Scientist: How does an antibody grip a surface where charged and greasy side chains sit together, spread over a helix and nearby loops? That is the problem posed by this site on bacterial ribosome-binding factor A.

The target sequence is: MGRKWIARVREEIKRRLSEILEFGTRDPRLELVTVMDVRISSDLNYATIYVSVTGREASEEEAIKVLNEHRGFFRSELAKRLTLRHTPELRFELDLVEKRARRIEEVLREEGSRNL

The starting antibody Fv, numbered sequentially along each chain, is: VH: EVQLQESGPSLVKPSQTLSLTCSVTGDSVTRRLWSWIRKFPGNKLEYMGYIDNFGSTDYHPSLKSRISITRDTSKNQYYLQLNSVTTEDTATYYCASPGDGVWGAGTTVTVSS VL: DIVLTQSPATLSVTPGDSVSLSCRASQSVDSLLHWYQQKSHESPRLLIKYASTLESGIPSRFSGSGSGTDFTLSINSVETEDFGMYFCQQLEDDPFTFGGGTKLEIK

Backbone model:
């Protein structure tokens, strides 16, 4: 699919999830979460949401756990705000350069057979 | 099933604005890339532009100064406006979602005095 | 814009001949290329999607091949209903441009 349209889809998902995090939740554990980047599969079925979390590693781990435990909620809220035929399934990950590099290596070994 | 139907004038005078309507049934006008495409005498196809899910448009560079594609979600329609037409704009105009293989029947527009 | 160059512009054949139509892109479009047939007074008909996938309901004498910049539509044993215009279209990048077409006509 066209590169310009895919980029618009990624930016719209980023914008809408940022709105949901800021105005659509009341969980204080998510107040320090910022959406940094969105990656989308070519068939638009899956999206990885890279977030930054201000604070210690324990706060980061808890925020990611909360986000992923509630991924169905975020997908449902996103679907209300997007005008796509199909809203992608969501996965939340930390957006740290070193951590992403190691996770990419792990995904190519393990995660590539499951998702993306 | 998605169906597309073009409507509008068959004759337009030079320097006027060509306005066409595409009526969409079987899907929402907000759920796909909806395109305008024209076929010139001599069997040449030109991709004119699209309006996407978000209301964003992209136009062929040769038309960018005089084309507008818009939509009305309440009517489930999208529109073509082509300003300052000349006889060289005489063509059959199609609405389409070409990535999905869905085309309207086409409407022939003649630009003549 | 990605320019698609189709050749030949016209191809004159006798029914039963096998033919190949060329589409060349000015830059890689990977496999994001469709082939259409258009007969007089009809809308374009999708034949091949993504370079090589035959659209449902299209006869198996049609096939597509290629990737990157060089693409071929093949018709094995042309039938009388196959005469008309053939277009390629790329879907790699906006705007989704068409080739200039090849007219398949009876010799």
């Amino acid at each position: 699919m066209g590169r310009k349209w895919i980029a618009r889809v990624r930016e719209e998902i980023k914008r809408r999830l940022s709105e949901i995090l800021e105005f659509g939740t009341r969980d204080p554990r998510l107040e320090l979460v910022t959406v940094m980047d969105v990656r989308i599969s070519s068939d638009l079925n899956y999206a990885t949401i890279y977030v930054s979390v201000t604070g210690r590693e324990a706060s980061e781990e808890e925020a990611i756990k909360v986000l992923n435990e509630h991924r169905g909620f975020f997908r449902s809220e996103l679907a209300k705000r997007l005008t796509l035929r199909h809203t992608p399934e969501l996965r939340f990950e930390l957006d740290l350069v070193e951590k992403r590099a190691r996770r990419i290596e792990e995904v190519l070994r393990e995660e590539g057979s499951r998702n993306l | 099933e998605v169906q597309l139907q073009e409507s509008g004038p068959s004759l337009v005078k030079p320097s006027q604005t060509l306005s066409l309507t595409c009526s969409v049934t079987g899907d929402s006008v907000t759920r796909r890339l909806w395109s305008w495409i024209r076929k010139f005498p001599g069997n040449k196809l030109e991709y004119m532009g699209y309006i996407d899910n978000f209301g964003s448009t992209d136009y062929h560079p040769s038309l960018k100064s005089r084309i507008s594609i818009t939509r009305d979600t309440s009517k489930n329609q999208y529109y073509l406006q082509l300003n300052s037409v000349t006889t060289e704009d005489t063509a059959t105009y199609y609405c389409a979602s070409p990535g999905d293989g869905v085309w309207g029947a086409g409407t022939t527009v003649t630009v003549s005095s | 814009d990605i320019v698609l160059t189709q050749s030949p512009a016209t191809l004159s054949v006798t029914p039963g001949d096998s033919v190949s139509l060329s589409c060349r892109a000015s830059q890689s479009v990977d496999s994001l290329l469709h082939w259409y047939q258009q007969k007089s007074h009809e809308s374009p008909r999708l034949l091949i999607k993504y370079a090589s996938t035959l659209e449902s309901g299209i006869p198996s004498r049609f096939s597509g091949s290629g990737s990157g910049t060089d693409f071929t539509l093949s018709i094995n044993s042309v039938e009388t209903e196959d005469f008309g215009m053939y277009f390629c279209q790329q879907l790699e990048d906006d705007p989704f441009t068409f080739g200039g077409g090849t007219k398949l006509e009876i010799k």

Colleague: All the structures and binding changes here come from computation, with none measured. Each step is compared with the best design so far.

Scientist: What happens with heavy R32->E in CDR-H1 and light E92->W in CDR-L3?

Colleague: Computed binding goes up sharply, and this becomes the best design so far. The starting antibody has no reliable placement on the target. Now heavy E32 forms a salt bridge with target R85, hydrogen bonds to the backbone of T83 and R85, and rests against W5, L84 and R85. Light W92 lies along target R3, with a hydrogen bond between their backbones. An acid plausibly suits R85 better than another arginine, but the mutations arrive together, so neither gets sole credit.

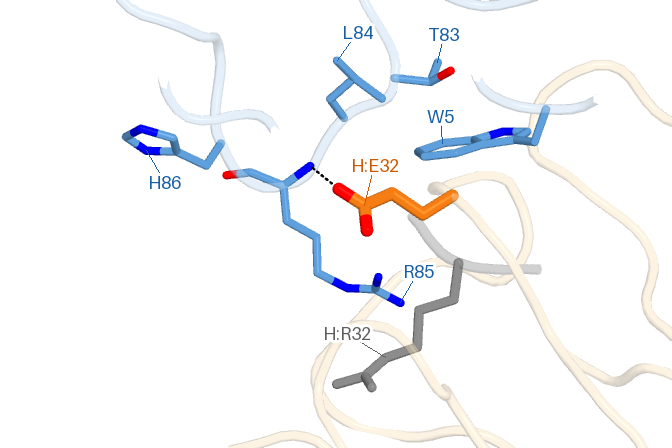
Heavy R32->E near target W5 and T83 to H86, with the old side chain gray, the new one orange and target residues blue. These views use one predicted model apiece and draw its polar contacts as dashes; only those that persist from model to model count as bonds in the text.

Scientist: And heavy E32->V with heavy S97->G in CDR-H3?

Colleague: That is expected to hurt. Valine keeps the nonpolar contacts and the backbone bond to target T83, but loses the salt bridge and hydrogen bond to R85. Glycine gives up serine's hydrogen bond to the same arginine. I infer that R85 wants polar partners, so heavy E32 and S97 stay.

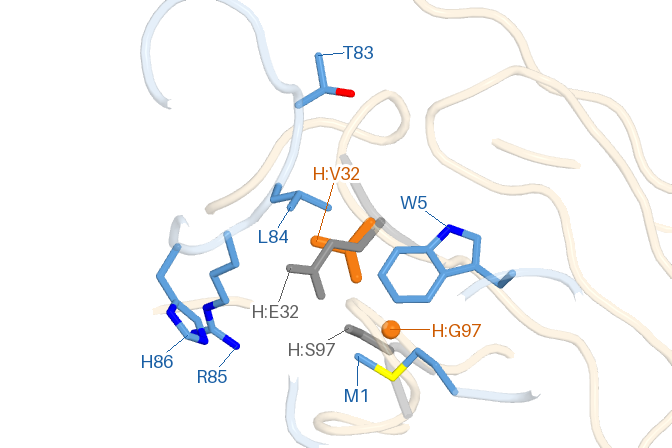
Heavy E32->V and S97->G, with target M1, W5 and T83 to H86.

Scientist: What about heavy D52->P in CDR-H2 and light L91->F in CDR-L3?

Colleague: They are predicted to impair binding severely and are dropped. Heavy D52 touches target W5 and pairs with R8, while light L91 touches M1 and bonds backbone to backbone with G2. The variant has no dependable pose. Proline removes a charge and restricts the loop, and phenylalanine adds bulk, so either could be responsible.

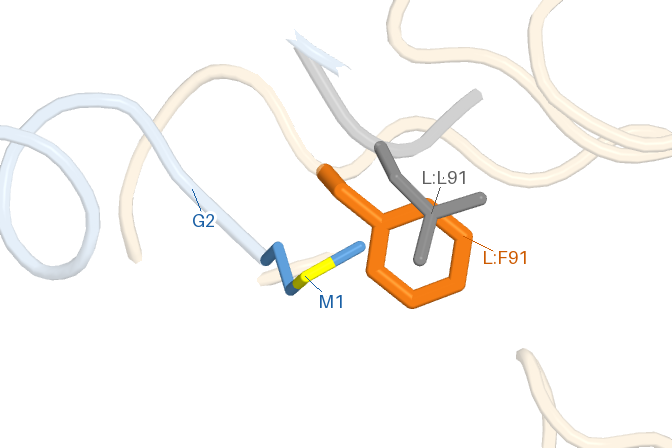
Light L91->F beside target M1 and G2.

Scientist: Does light L32->E in CDR-L1 change anything?

Colleague: Computed binding stays about level, so leucine remains. Its contact with target S42 gives way to a glutamate hydrogen bond with the backbone of M1, while heavy W34 and D100 stop pressing against target R85. The gains and losses may simply balance.

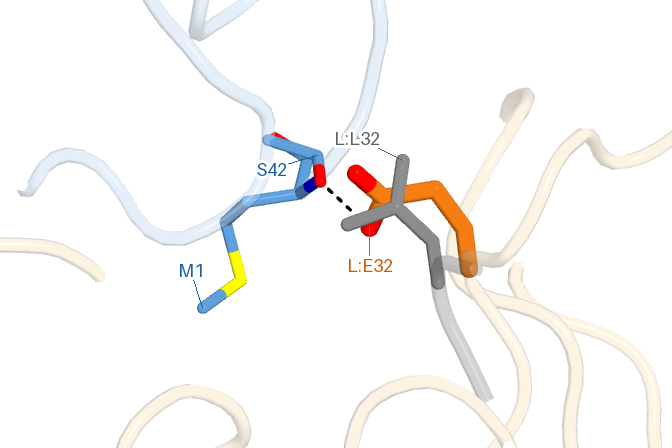
Light L32->E with target M1 and S42.

Scientist: Suppose we combine heavy E32->R and light W92->Q.

Colleague: This is expected to reduce affinity greatly, and neither is kept. Arginine puts a positive charge beside target R85, replacing glutamate's salt bridge and hydrogen bonds, and heavy D27 loses its own bridge to R85. Glutamine only grazes target G2 and R3, without tryptophan's backbone bond. Both regions seem to suffer.

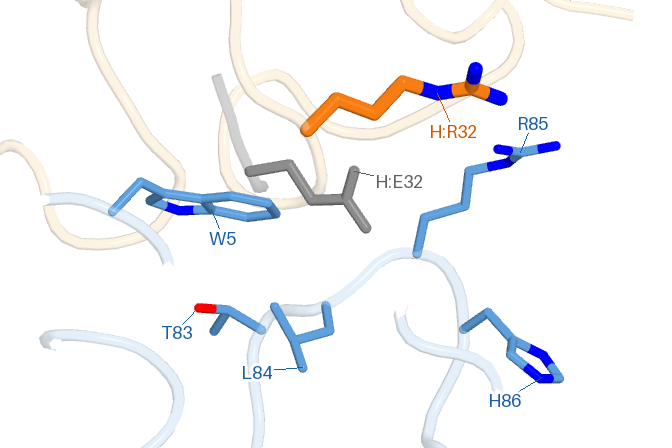
Heavy E32->R with target W5 and T83 to H86.

Scientist: How do heavy N53->T and F54->M fare in CDR-H2?

Colleague: Computed binding goes down steeply, so both are set aside. Heavy N53 hydrogen bonds to target W5 and T83, and heavy F54 covers W5, R8, V9 and E12 along the helix. The variant cannot be placed with confidence. Threonine's shorter reach or the loss of the flat ring could explain that.

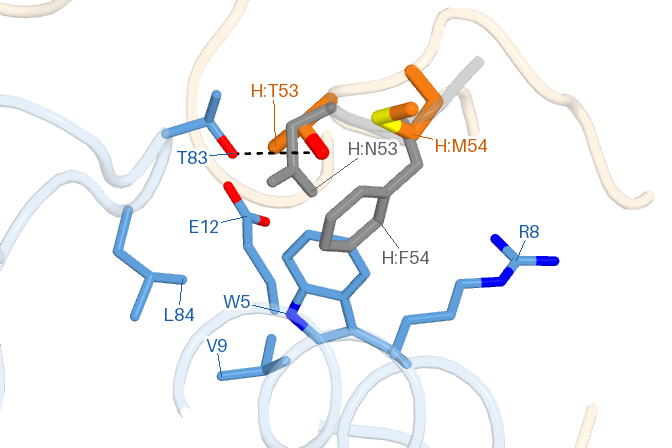
Heavy N53->T and F54->M, with target W5, R8, V9, E12, T83 and L84.

Scientist: And heavy E32->R paired with heavy Y50->F in CDR-H2?

Colleague: The pair is expected to hurt badly and is discarded. No trustworthy pose emerges. Phenylalanine lacks the hydroxyl that bonds to target R8, and arginine again replaces the acid facing R85. Every design with heavy R32 so far does poorly, consistent with repulsion, though the hydroxyl's own value remains unresolved.

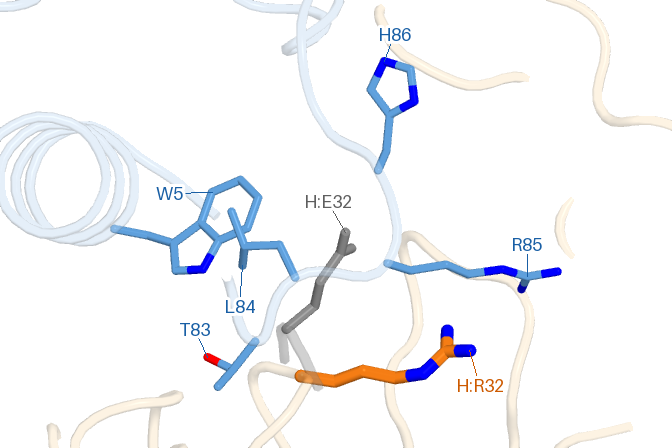
Heavy E32->R shown against target W5, T83, L84, R85 and H86.

Scientist: What follows from heavy W34->R in CDR-H1 with heavy D52->Q?

Colleague: They are predicted to impair binding greatly, and the best design so far stands. Heavy W34 lies against target R85, and heavy D52 pairs with R8. The new arrangement is too uncertain to read, but adding a cation near one arginine and removing an anion from another both look unfavorable.

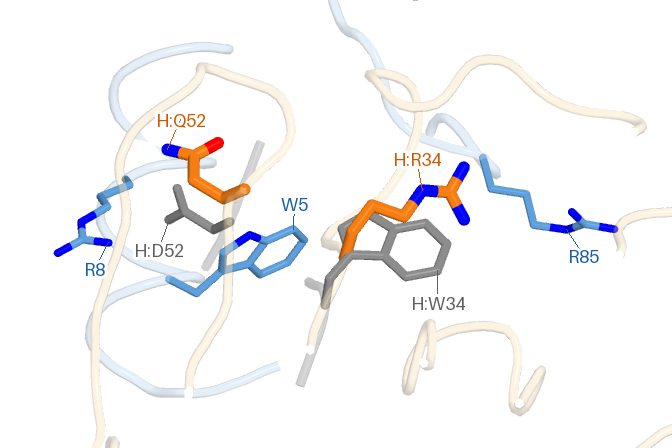
Heavy D52->Q and W34->R, with target W5, R8 and R85.

Scientist: What does heavy F54->K do by itself?

Colleague: Computed binding goes down a long way, so phenylalanine stays. Lysine gives up the ring's contacts along the helix and brings a positive charge close to target R8. Heavy Y50 also loses its hydrogen bond to R8, and heavy D52 its contact with W5. Lost surface and repulsion probably both contribute.

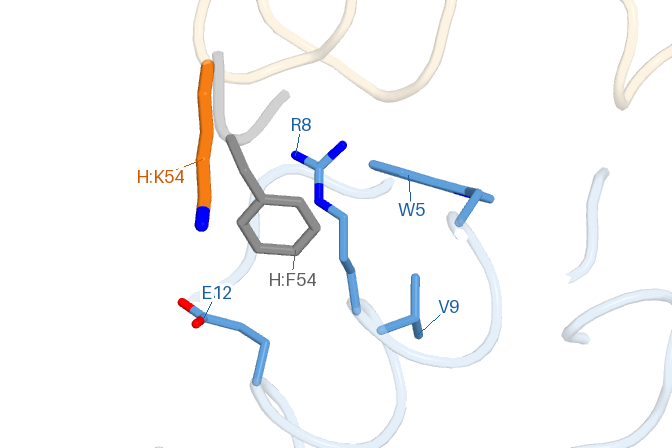
Heavy F54->K with target W5, R8, V9 and E12.

Scientist: How about heavy S97->T?

Colleague: It is expected to make little difference and is not adopted. Serine hydrogen bonds to target R85, whereas threonine only brushes it. That bond appears dispensable when the other partners of R85 remain.

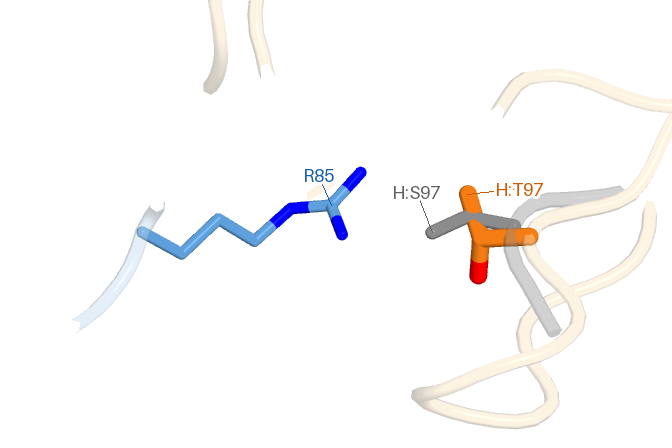
Heavy S97->T beside target R85.

Scientist: Consider heavy F54->L with light Y50->N in CDR-L2.

Colleague: Together they are expected to reduce affinity, so neither goes forward. Leucine still reaches target R8 and E12 but misses W5 and V9. Light Y50 touches target D43, while asparagine finds no lasting partner. Each swap trades a ring for something smaller, and the lost coverage may explain the decline.

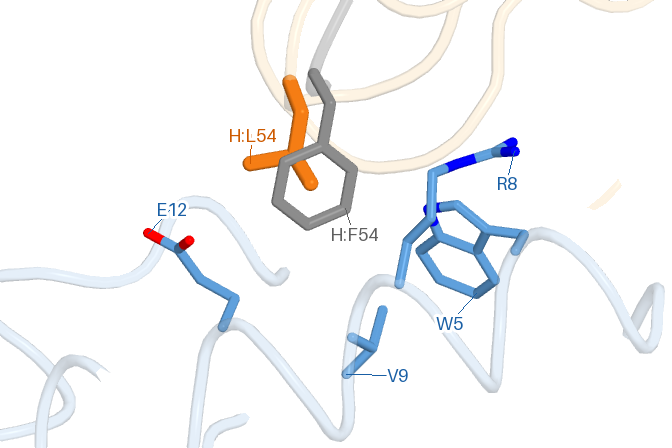
Heavy F54->L with target W5, R8, V9 and E12.

Scientist: What is the effect of light D93->R in CDR-L3?

Colleague: It is predicted to impair binding severely, so aspartate stays. Light D93 forms a salt bridge with target R3, and with arginine there the complex has no convincing pose. The likely cause is a positive charge where an acid meets a basic stretch of the target.

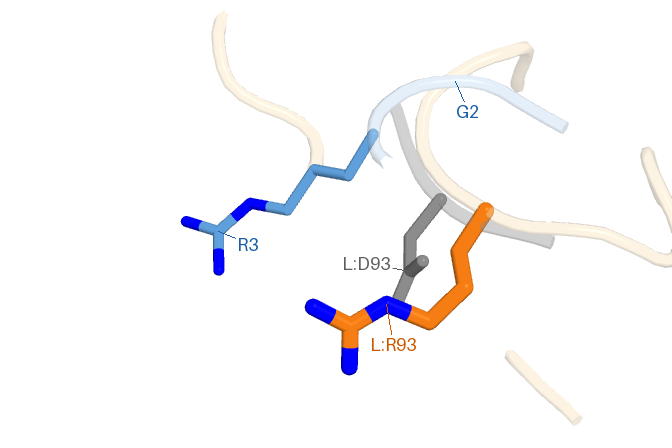
Light D93->R near target G2 and R3.

Scientist: And light P95->D in the same loop?

Colleague: That is expected to enhance affinity, and it becomes the best design so far. Neither proline nor aspartate makes steady contact with the target. However, neighboring light D94 now touches target G2 and hydrogen bonds to the backbone of R3 and K4, although heavy F54 loses contact with W5. Removing proline may let the loop settle differently, and extra negative charge may suit this basic region.

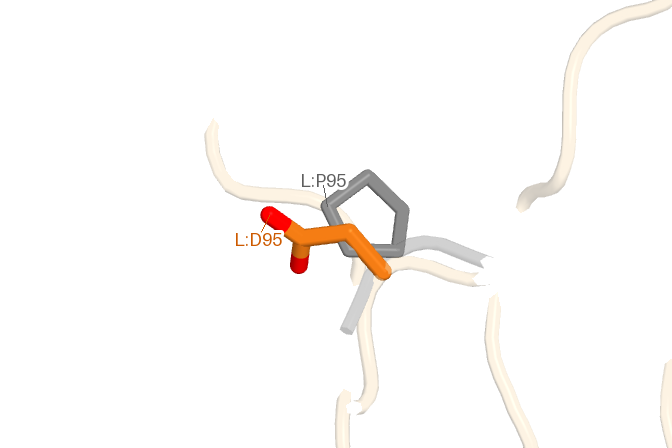
Light P95->D, with no target residue close enough to be drawn.

Scientist: From that design, what does heavy D100->E in CDR-H3 do?

Colleague: Computed binding is essentially unchanged, and aspartate is retained. Both acids form a salt bridge with target R85, and the longer glutamate also leans against it. Charge seems to matter more than length here.

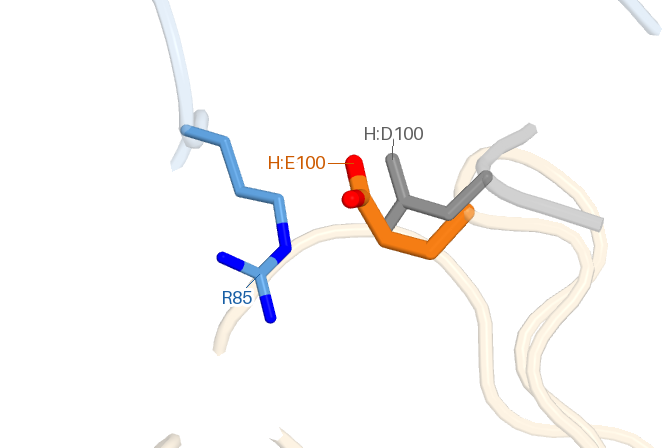
Heavy D100->E beside target R85.

Scientist: What about heavy L33->W in CDR-H1 with heavy D100->R?

Colleague: They are expected to hurt a great deal and are left behind. Tryptophan touches target M1 and W5, just as leucine does. Arginine replaces a salt bridge with a like charge near target R85, which also loses its contacts with heavy D27, W34 and S97. The charge reversal is the likelier culprit, though tryptophan's bulk is not tested alone.

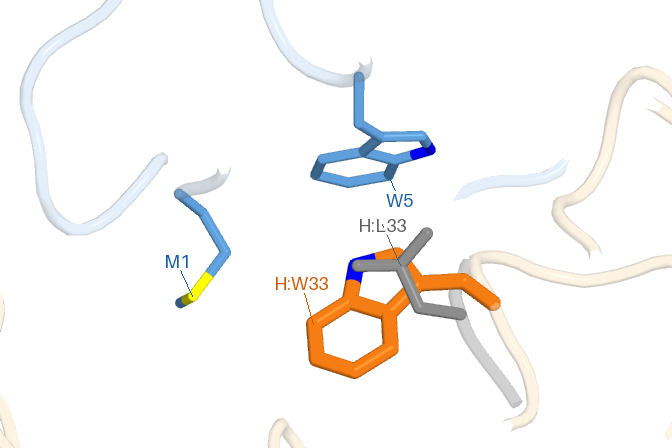
Heavy L33->W with target M1 and W5.

Scientist: How does light W92->Y compare?

Colleague: It is expected to leave affinity about the same, so tryptophan stays. Tyrosine likewise lies along target R3 and keeps the backbone hydrogen bond. Light D93 regains a salt bridge to R3 that the best design so far lacks. Either ring seems to offer a suitable face for the arginine.

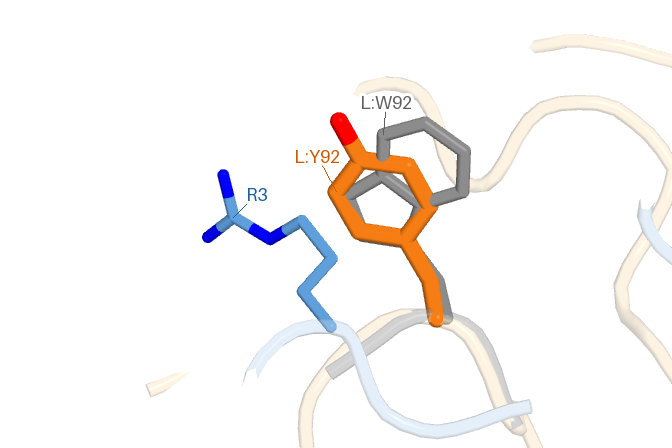
Light W92->Y beside target R3.

Scientist: And heavy F54->I?

Colleague: Computed binding goes down, and phenylalanine is kept. The ring contacts target R8, V9 and E12, whereas isoleucine only skims E12. Heavy S56 also loses contact with R8. Being hydrophobic is apparently not enough, and the ring's reach and flatness probably matter.

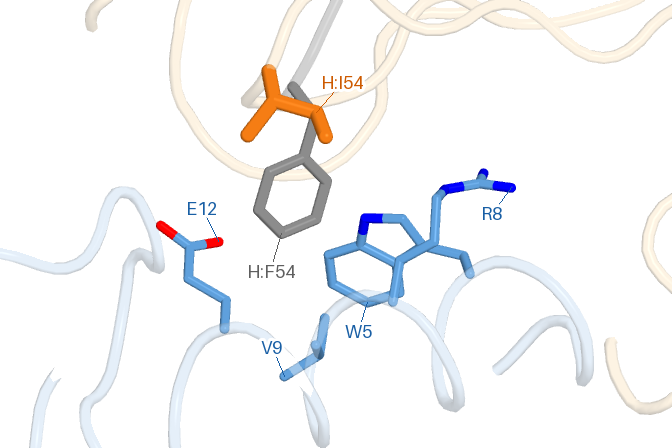
Heavy F54->I with target W5, R8, V9 and E12.

Scientist: Which design comes out best overall?

Colleague: The one carrying heavy R32->E, light E92->W and light P95->D. Its predicted binding is far better than the start's, and its interface is modelled with confidence.

Its sequence is: VH: EVQLQESGPSLVKPSQTLSLTCSVTGDSVTRELWSWIRKFPGNKLEYMGYIDNFGSTDYHPSLKSRISITRDTSKNQYYLQLNSVTTEDTATYYCASPGDGVWGAGTTVTVSS VL: DIVLTQSPATLSVTPGDSVSLSCRASQSVDSLLHWYQQKSHESPRLLIKYASTLESGIPSRFSGSGSGTDFTLSINSVETEDFGMYFCQQLWDDDFTFGGGTKLEIK

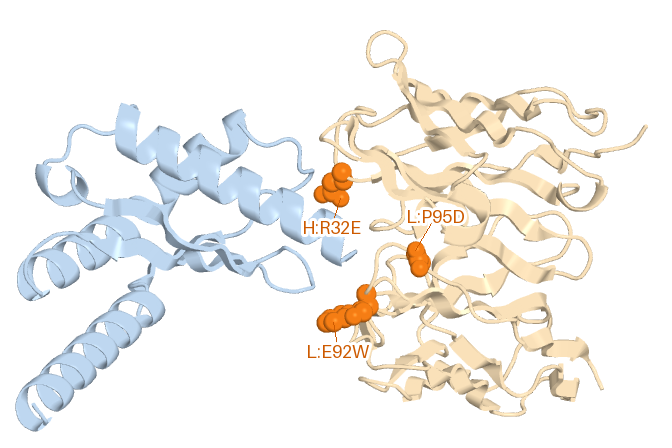
The whole final complex, with the target pale blue, the binder pale orange and side chains that differ from the start as orange spheres.

Scientist: So what does this target want from a binder?

Colleague: The predictions favor acids and rings around its exposed arginines. Target R85 is met by acids at heavy D27, E32 and D100, with heavy W34 alongside. Either acid serves at heavy 100, and heavy 97 tolerates threonine.

On the helix, they favor phenylalanine at heavy 54 across target R8, V9 and E12. Heavy D52 and Y50 give R8 polar partners, and heavy N53 bonds to target W5 and T83, though these positions are only changed alongside others.

At the target's N-terminus, they favor tryptophan or tyrosine at light 92 against R3, an acid at light 93, and aspartate over proline at light 95, with light D94 reaching the target backbone. Avoid positive charges facing target R3, R8 or R85, and avoid trading the heavy F54 ring for an aliphatic side chain.